Interviewer: The target is a putative bacterial gamma-glutamylcyclotransferase: MANVFTYGSLMCADIMATVSGVSALSESALLRNYRRYAVLDEDYPALIAEAGAETHGLLYRNISDEGLRRLDVFEGDYYQRCELVVALLDGCQVSAQTYVFRADYRHLIADWPWSFEHFLNVGKSNFENAYLGFQQLPSQG

The starting design is a 64-residue minibinder: SSESEEERVERFMDAVEKRLEQGKISLEDAMELFLIAMANLPDAELKAELAEFVAELIEKYENR

Predicted starting complex, target first:
């Protein structure tokens, strides 16, 4: 069992439920010292360590080991799962597994931020067709 | 404990407004929090309530 912090497509509860195999409630959470960038020509973001930056997202609690395995497969080779500390709206700090973009792939990252609003309006439909509508989800890169 | 979706939304709205009043988040930060919450809120009536709250916050804090 582990907590998972999400900042991209998995902030959509329907996507998270399909990928992880569980429907879980989420909470607003803040990750300090990380910034979320667009990935060139892709609908998903990259999370990178950056002092002073902040990234808003959602915390999911009590994700099973099978749920984590499914998330690891979904995220693929561009990301490494790291245990980081996030803050809830009330100030409580919680340790959570977070998918951080590997340094070796930083050349794939745009110099502009990823937009959840744009994802909801355009990218989500593309993402769902590519990753959820087929028998097996393709790699994210 | 067993908190209803309505209670969670009220607590969320109160928490965000409190942090805005204290200067702990910007209006831009609050808007992102609301966008994330709206995306996952299935109840149309709760969505409308949240949207109305957002509109009120924008008017109150827009010039900051």
């Amino acid at each position: 069992m582990a907590n998972v912090f999400t900042y991209g497509s998995l902030m959509c509860a329907d996507i998270m439920a399909t990928v992880s195999g569980v429907s879980a409630l989420s909470e607003s959470a803040l990750l300090r010292n990380y910034r979320r960038y667009a990935v060139l020509d892709e609908d998903y973001p990259a999370l990178i360590a950056e002092a002073g930056a902040e990234t808003h997202g959602l915390l999911y609690r009590n994700i099973s080991d099978e749920g984590l395995r499914r998330l690891d497969v979904f995220e693929g080779d561009y990301y490494q799962r790291c245990e980081l500390v996030v803050a809830l709206l009330d100030g409580c700090q919680v340790s959570a597994q977070t998918y951080v973009f590997r340094a070796d792939y930083r050349h794939l990252i745009a110099d502009w931020p990823w937009s959840f609003e744009h994802f909801l309006n355009v990218g989500k439909s593309n993402f769902e067709n590519a990753y959820l509508g087929f028998q097996q989800l393709p790699s994210q890169g | 404990s067993s908190e209803s979706e309505e209670e969670r939304v009220e607590r969320f709205m109160d928490a965000v407004e409190k942090r805005l009043e204290q200067g702990k988040i910007s209006l831009e930060d609050a808007m992102e929090l609301f966008l994330i919450a709206m995306a996952n809120l299935p109840d149309a009536e709760l969505k409308a309530e949240l949207a109305e709250f957002v509109a009120e916050l924008i008017e109150k804090y827009e010039n900051r």

Where do they meet?

Designer: The structures and binding outcomes here are all computed, not measured. The binder's first helix lies against target Leu25 and Leu89, both in loops. Its second helix crosses target strand residues Arg36, His56 and Leu58 and reaches a helical patch that includes Met11, Ala13, Phe116 and Leu120.

Interviewer: What happens with p.Ala15Tyr and p.Leu33Thr in the binder?

Designer: Ala15 touches target Leu89, and Leu33 touches target His56. The mutant ranks far lower than the start, which stays the incumbent. No reliable binding arrangement emerges, so neither substitution can be singled out.

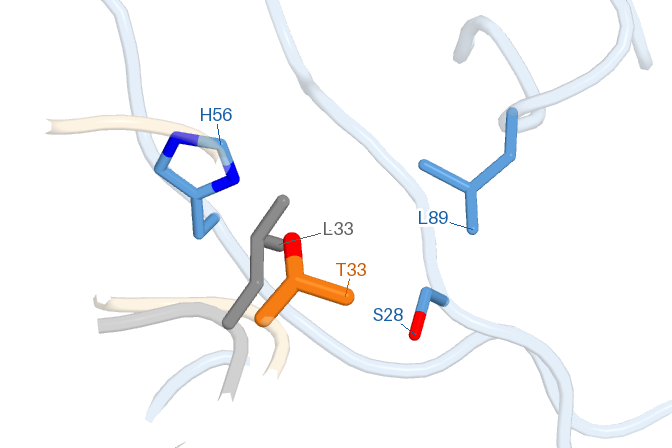
Substitution p.Leu33Thr near target Ser28, His56 and Leu89, with the old side chain gray, the new one orange and target residues blue. Throughout, dashed lines are the polar contacts of just the one model drawn; the description keeps to bonds found in a majority of the models.

Interviewer: And p.Ala15Leu with p.Ile36Val?

Designer: Ala15 meets target Leu89, while Ile36 sits against target Met11, Leu58 and Phe116. This pair is predicted to strengthen binding and becomes the incumbent. Leu15 reaches target Asp90 as well as Leu89, and Val36 keeps isoleucine's partners, though binder Glu32 leaves target His56. Leucine's longer reach may explain the gain, but the substitutions are not tested separately.

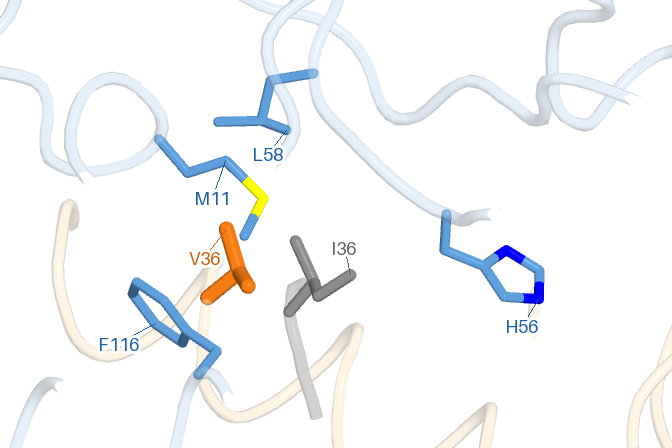
Substitution p.Ile36Val among target Met11, His56, Leu58 and Phe116.

Interviewer: What about p.Leu33Asp and p.Asn40Leu?

Designer: Leu33 rests on target His56, and Asn40 hydrogen-bonds to the backbone of target Met11 and Ala13. The pair is expected to hurt badly and is dropped. Its placement is uncertain. Burying a charge could be costly, as could losing hydrogen bonds that a leucine side chain cannot make.

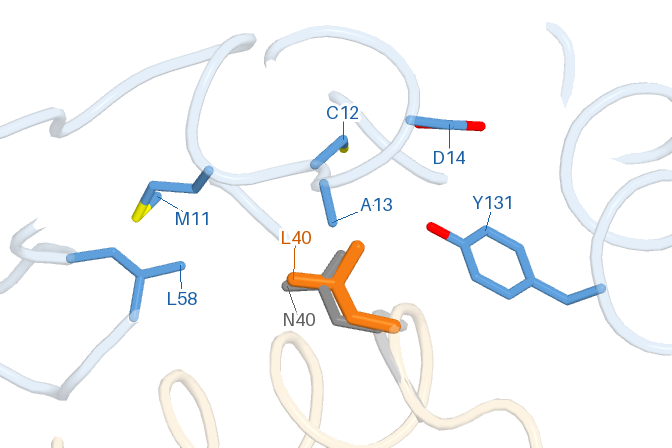
Substitution p.Asn40Leu, laid onto the earlier design's pose, near target Met11, Cys12, Ala13 and Asp14.

Interviewer: How do p.Leu15Tyr and p.Ala44Gln fare?

Designer: Leu15 touches target Leu89 and Asp90; Ala44 has no lasting contact. The mutant ranks far below the incumbent. Tyr15 keeps target Leu89 and hydrogen-bonds to His56, while Gln44 stays uninvolved. The binder shifts, gaining a salt bridge from Arg19 to target Glu54 but losing packing at its own Arg8, Arg19 and Asp29. Accommodating the ring probably costs more than the new bonds repay.

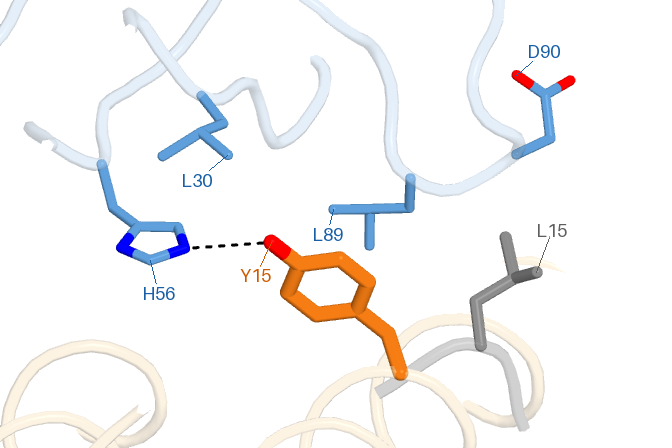
Substitution p.Leu15Tyr near target Leu30, His56, Leu89 and Asp90.

Interviewer: And p.Arg8Trp with p.Phe12Met?

Designer: Arg8 lies against target Leu25, and Phe12 against target Leu89. Predicted binding is much weaker, so the incumbent stays. Trp8 finds no stable partner, and Met12 only grazes target Ser28 and Leu89. New contacts from binder Val16 and Ile25 apparently cannot make up for the first helix's loosened hold.

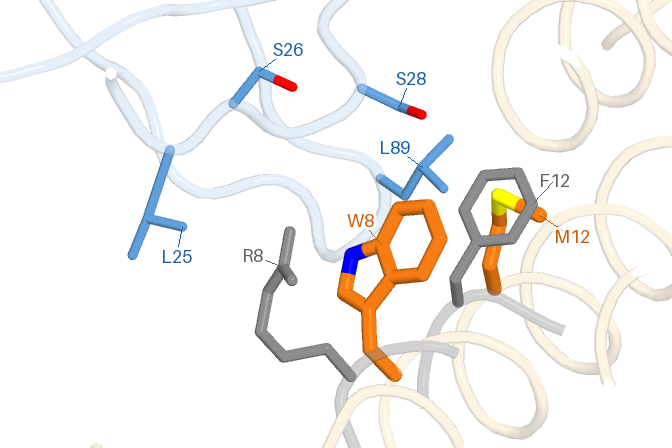
Substitutions p.Phe12Met and p.Arg8Trp near target Leu25, Ser28 and Leu89.

Interviewer: What do p.Leu35Gln and p.Asp43Arg do?

Designer: Leu35 meets target Phe116, Glu117 and Leu120, while Asp43 sits in a loop without a regular partner. The mutant ranks about level with the incumbent and is not kept. Gln35 retains only target Glu117, and Arg43 adds no contact. Leucine's hydrophobic contacts here seem to contribute little.

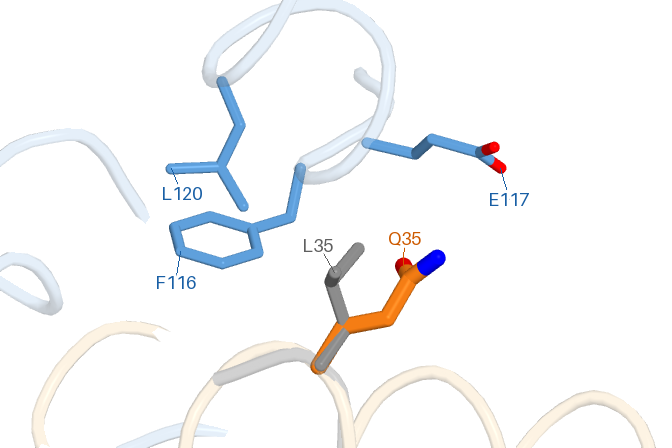
Substitution p.Leu35Gln beside target Phe116, Glu117 and Leu120.

Interviewer: What about p.Ala39Tyr and p.Glu59Ala?

Designer: Ala39 touches target Phe116 and Leu120; Glu59, in the third helix, is outside the interface. This mutant is predicted to bind more tightly, and both substitutions carry forward. Tyr39 lies against target Cys12, Asp14, Leu120 and Lys124, hydrogen-bonding to Asp14 and Lys124. Binder Ile25 also gains target His56. Since Ala59 makes no contact, tyrosine is the likelier cause, its ring and hydroxyl suiting a patch of mixed polarity, though no mutant isolates it.

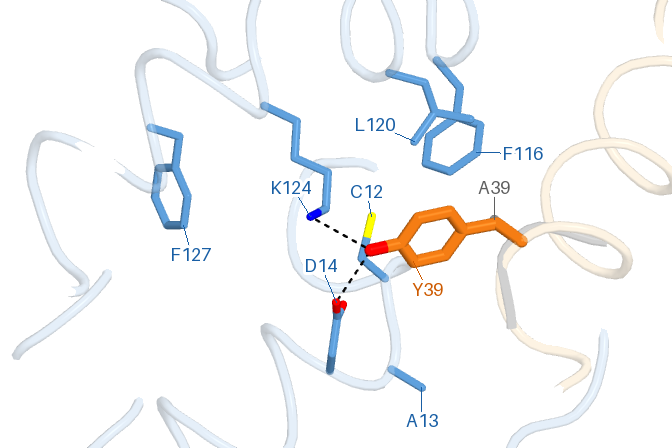
Substitution p.Ala39Tyr among target Cys12, Asp14, Phe116, Leu120 and Lys124.

Interviewer: And p.Arg19Ala with p.Asp29Val?

Designer: Arg19 touches target Leu89 but lies near target Arg32, another positive charge. Asp29 meets target His56. The pair is expected to hurt and is set aside. Ala19 loses contact, Val29 only brushes target Leu30, and binder Ile25 leaves His56, although binder Leu33 gains Leu89. The lost packing may outweigh any relief from charge repulsion.

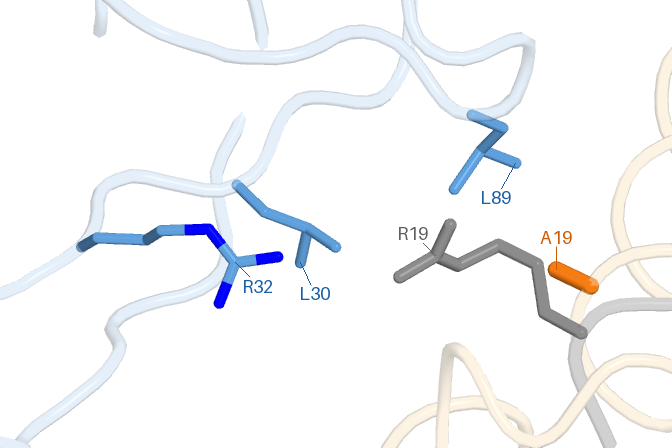
Substitution p.Arg19Ala near target Leu30, Arg32 and Leu89.

Interviewer: How about p.Leu15Val and p.Ile25Val?

Designer: Leu15 spans target Leu89 and Asp90, and Ile25 rests on target His56. The mutant ranks lower than the incumbent. Val15 reaches only Leu89, and Val25 hardly meets His56. Both remain hydrophobic, so the likely problem is shorter reach at one or both positions.

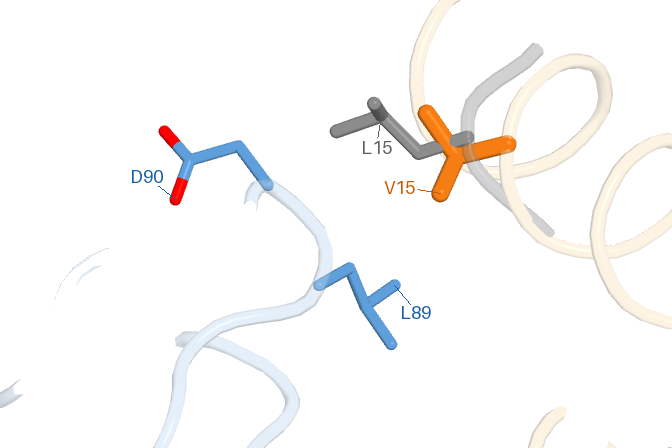
Substitution p.Leu15Val beside target Leu89 and Asp90.

Interviewer: What comes of p.Val16Ala and p.Leu35Ala?

Designer: Val16 just grazes target Leu89, while Leu35 contacts target Phe116, Glu117 and Leu120. Predicted binding is essentially unchanged, and the incumbent stays. Ala16 still grazes Leu89, Ala35 loses Leu120, and binder Leu33 picks up target Ser28. Neither larger side chain appears essential.

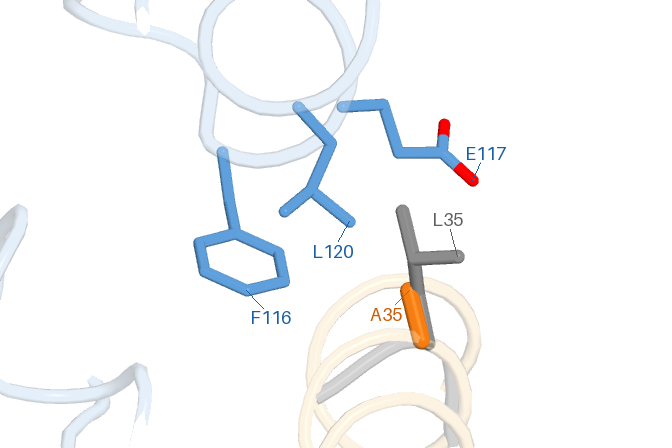
Substitution p.Leu35Ala near target Phe116, Glu117 and Leu120.

Interviewer: And p.Asp43Ser with p.Glu49Ala?

Designer: Neither binder residue consistently touches the target. The mutant ranks about the same and is not adopted. Ser43 and Ala49 also stay out of the interface, which probably explains why removing these charges matters so little.

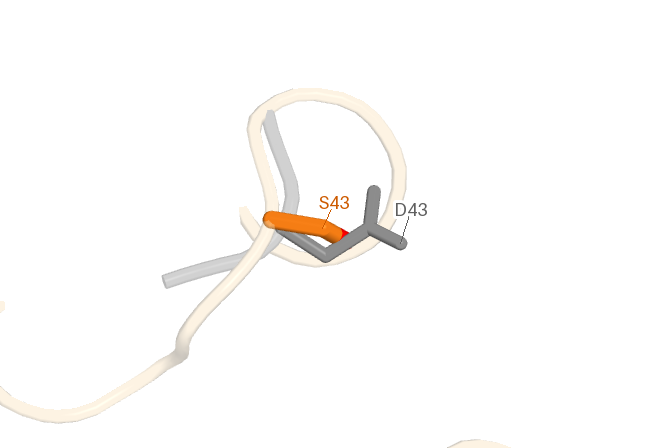
Substitution p.Asp43Ser, with no target residue close enough to draw.

Interviewer: What about p.Lys24Arg and p.Leu35Ala?

Designer: Lys24 is a loop residue with no steady partner; Leu35 has target Phe116, Glu117 and Leu120. The pair is expected neither to help nor to hurt, leaving the incumbent in place. Arg24 stays free, and Ala35 keeps only Phe116. A residue can evidently sit in the interface without carrying much of it.

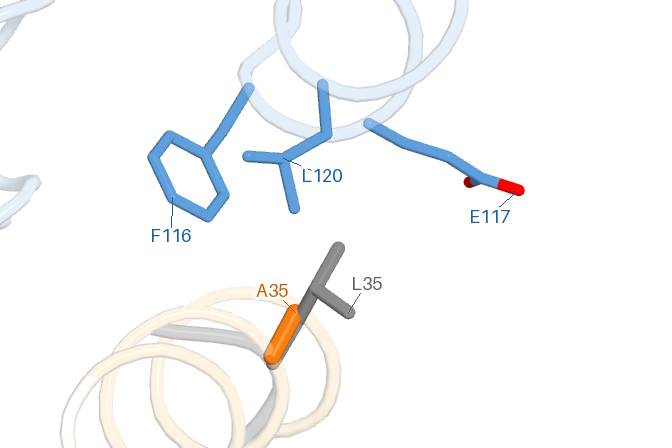
Substitution p.Leu35Ala alongside target Phe116, Glu117 and Leu120.

Interviewer: How do p.Leu33Thr and p.Val36Leu compare?

Designer: Leu33 meets target His56, and Val36 nestles against target Met11, Leu58 and Phe116. The mutant ranks far below the incumbent, with no dependable complex to inspect. Every mutant with a small polar residue at binder position 33 has fared this way, suggesting a need for hydrophobic packing, but leucine's shape at 36 could also contribute.

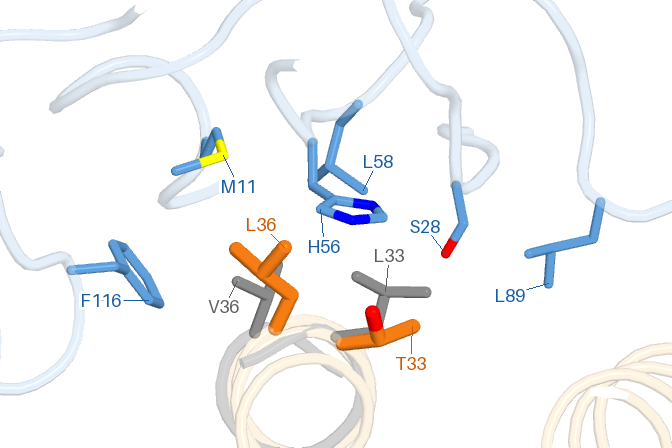
Substitutions p.Val36Leu and p.Leu33Thr near target Met11, His56, Leu58 and Phe116.

Interviewer: And p.Arg8Lys with p.Asp29Leu?

Designer: Arg8 touches target Leu25, and Asp29 target His56. These substitutions are predicted to weaken binding and are dropped. Lys8 only skims Leu25. Leu29 keeps His56, which gains a hydrogen bond from binder Glu32 and contact with binder Val36 but loses binder Ile25. Lysine may preserve arginine's charge without matching its packing, though the rearrangement around His56 could matter too.

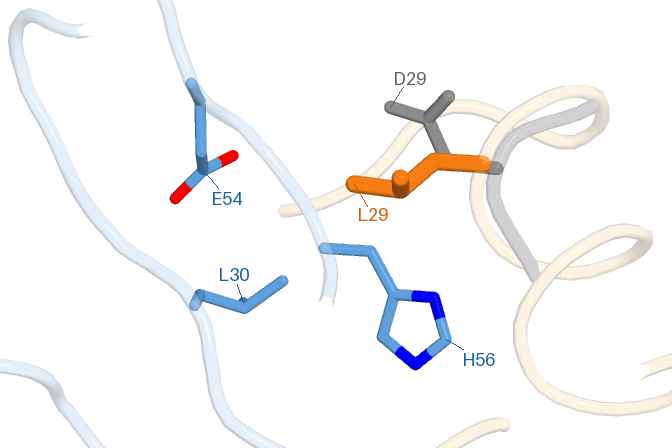
Substitution p.Asp29Leu near target Leu30, Glu54 and His56.

Interviewer: What happens with p.Leu15His and p.Asn40Phe?

Designer: Leu15 covers target Leu89 and Asp90, while Asn40 bonds to the backbone of target Met11 and Ala13. The mutant is predicted to bind far more weakly than the incumbent, and its position on the target is unresolved. Phenylalanine cannot replace asparagine's hydrogen bonds, and histidine is more polar than leucine, so either could be responsible.

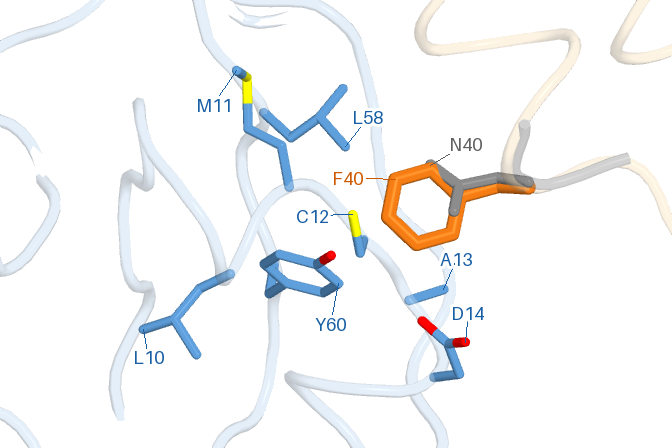
Substitution p.Asn40Phe, laid onto the earlier design's pose, near target Met11, Ala13, Leu58 and Tyr60.

Interviewer: What about p.Arg8Glu and p.Leu33Phe?

Designer: Arg8 lies on target Leu25, and Leu33 on target His56. The mutant ranks lower, so the incumbent holds. Glu8 loses contact, while Phe33 reaches target Leu30, His56 and Leu89, and binder Arg11 forms a salt bridge with target Asp90. His56 trades binder Ile25 and Asp29 for Glu32 and Val36. The losses may outweigh the gains, but the contacts don't settle which substitution hurts.

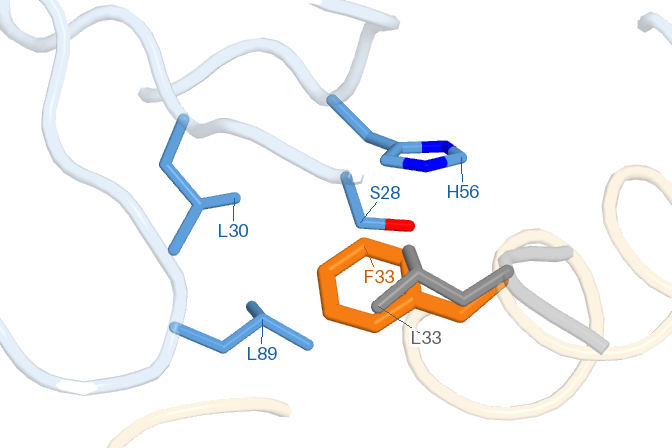
Substitution p.Leu33Phe among target Ser28, Leu30, His56 and Leu89.

Interviewer: And p.Asp29Leu with p.Glu32Asp?

Designer: Asp29 touches target His56; Glu32 forms a salt bridge with target Arg36 and touches Phe116. The pair is expected to hurt and is not kept. Both new residues meet His56, which loses binder Ile25, and the salt bridge disappears. Aspartate is probably too short to sustain it, and a new hydrogen bond from binder Arg19 to the backbone of target Leu89 seems not to compensate.

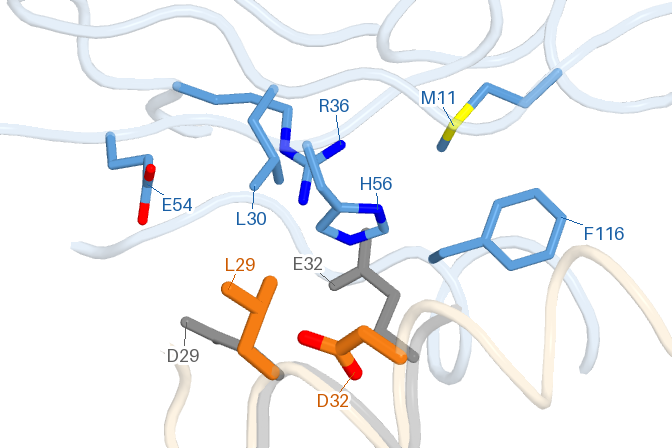
Substitutions p.Glu32Asp and p.Asp29Leu near target Arg36, His56 and Phe116.

Interviewer: How do p.Leu15Trp and p.Val36Phe fare?

Designer: Leu15 contacts target Leu89 and Asp90, and Val36 target Met11, Leu58 and Phe116. This mutant ranks far lower than the incumbent and has no trustworthy docking. Either large ring could crowd its site, though that is an inference from size alone.

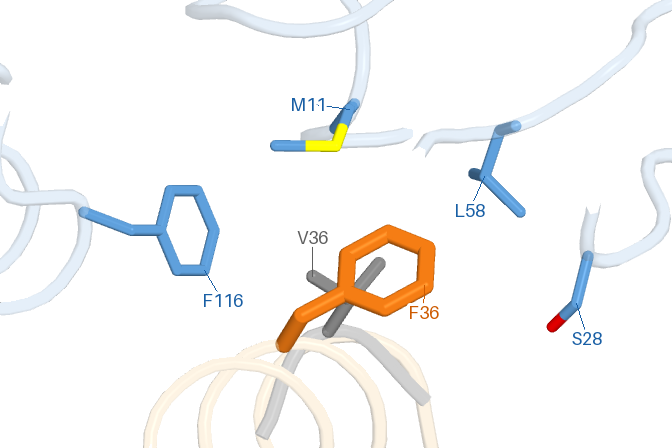
Substitution p.Val36Phe near target Met11, Ser28, Leu58 and Phe116.

Interviewer: Which design is best overall?

Designer: The one carrying p.Ala15Leu, p.Ile36Val, p.Ala39Tyr and p.Glu59Ala ranks higher than the start and has a confidently predicted interface: SSESEEERVERFMDLVEKRLEQGKISLEDAMELFLVAMYNLPDAELKAELAEFVAELIAKYENR

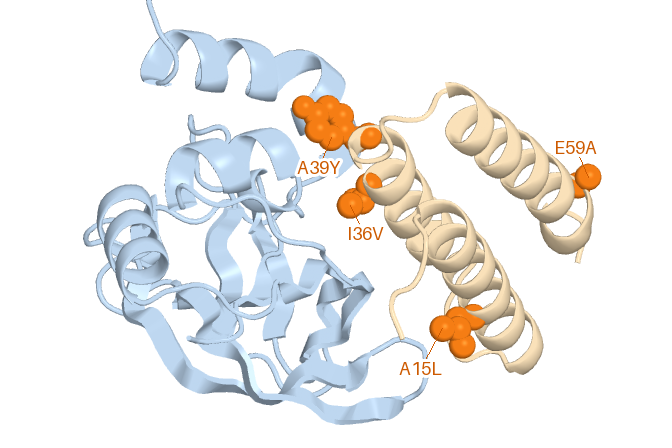
The whole final complex, with the target pale blue, the binder pale orange and side chains that differ from the start as orange spheres.

Interviewer: What does this target want from a binder?

Designer: The predictions favor moderately sized hydrophobic side chains at the center: Leu15 against target Leu89 and Asp90, Leu33 against target His56, and Val36 against target Met11, Leu58 and Phe116. Around them, they favor keeping binder Arg8 on target Leu25, Phe12 and Arg19 on target Leu89, and Ile25 and Asp29 on target His56.

They also favor polar groups with suitable reach: Glu32 for target Arg36, Tyr39 for target Asp14 and Lys124, and Asn40 for the target backbone at Met11 and Ala13. Binder position 35 tolerates alanine or glutamine, and the changes at 16, 24, 43 and 49 make little difference.

Because the substitutions come in pairs, individual preferences remain inferences. Still, the predictions argue against aromatic rings at binder position 15, leucine or phenylalanine at 36, small polar residues at 33, hydrophobic replacements at 40, and shortening the side chains at 15, 25 and 32.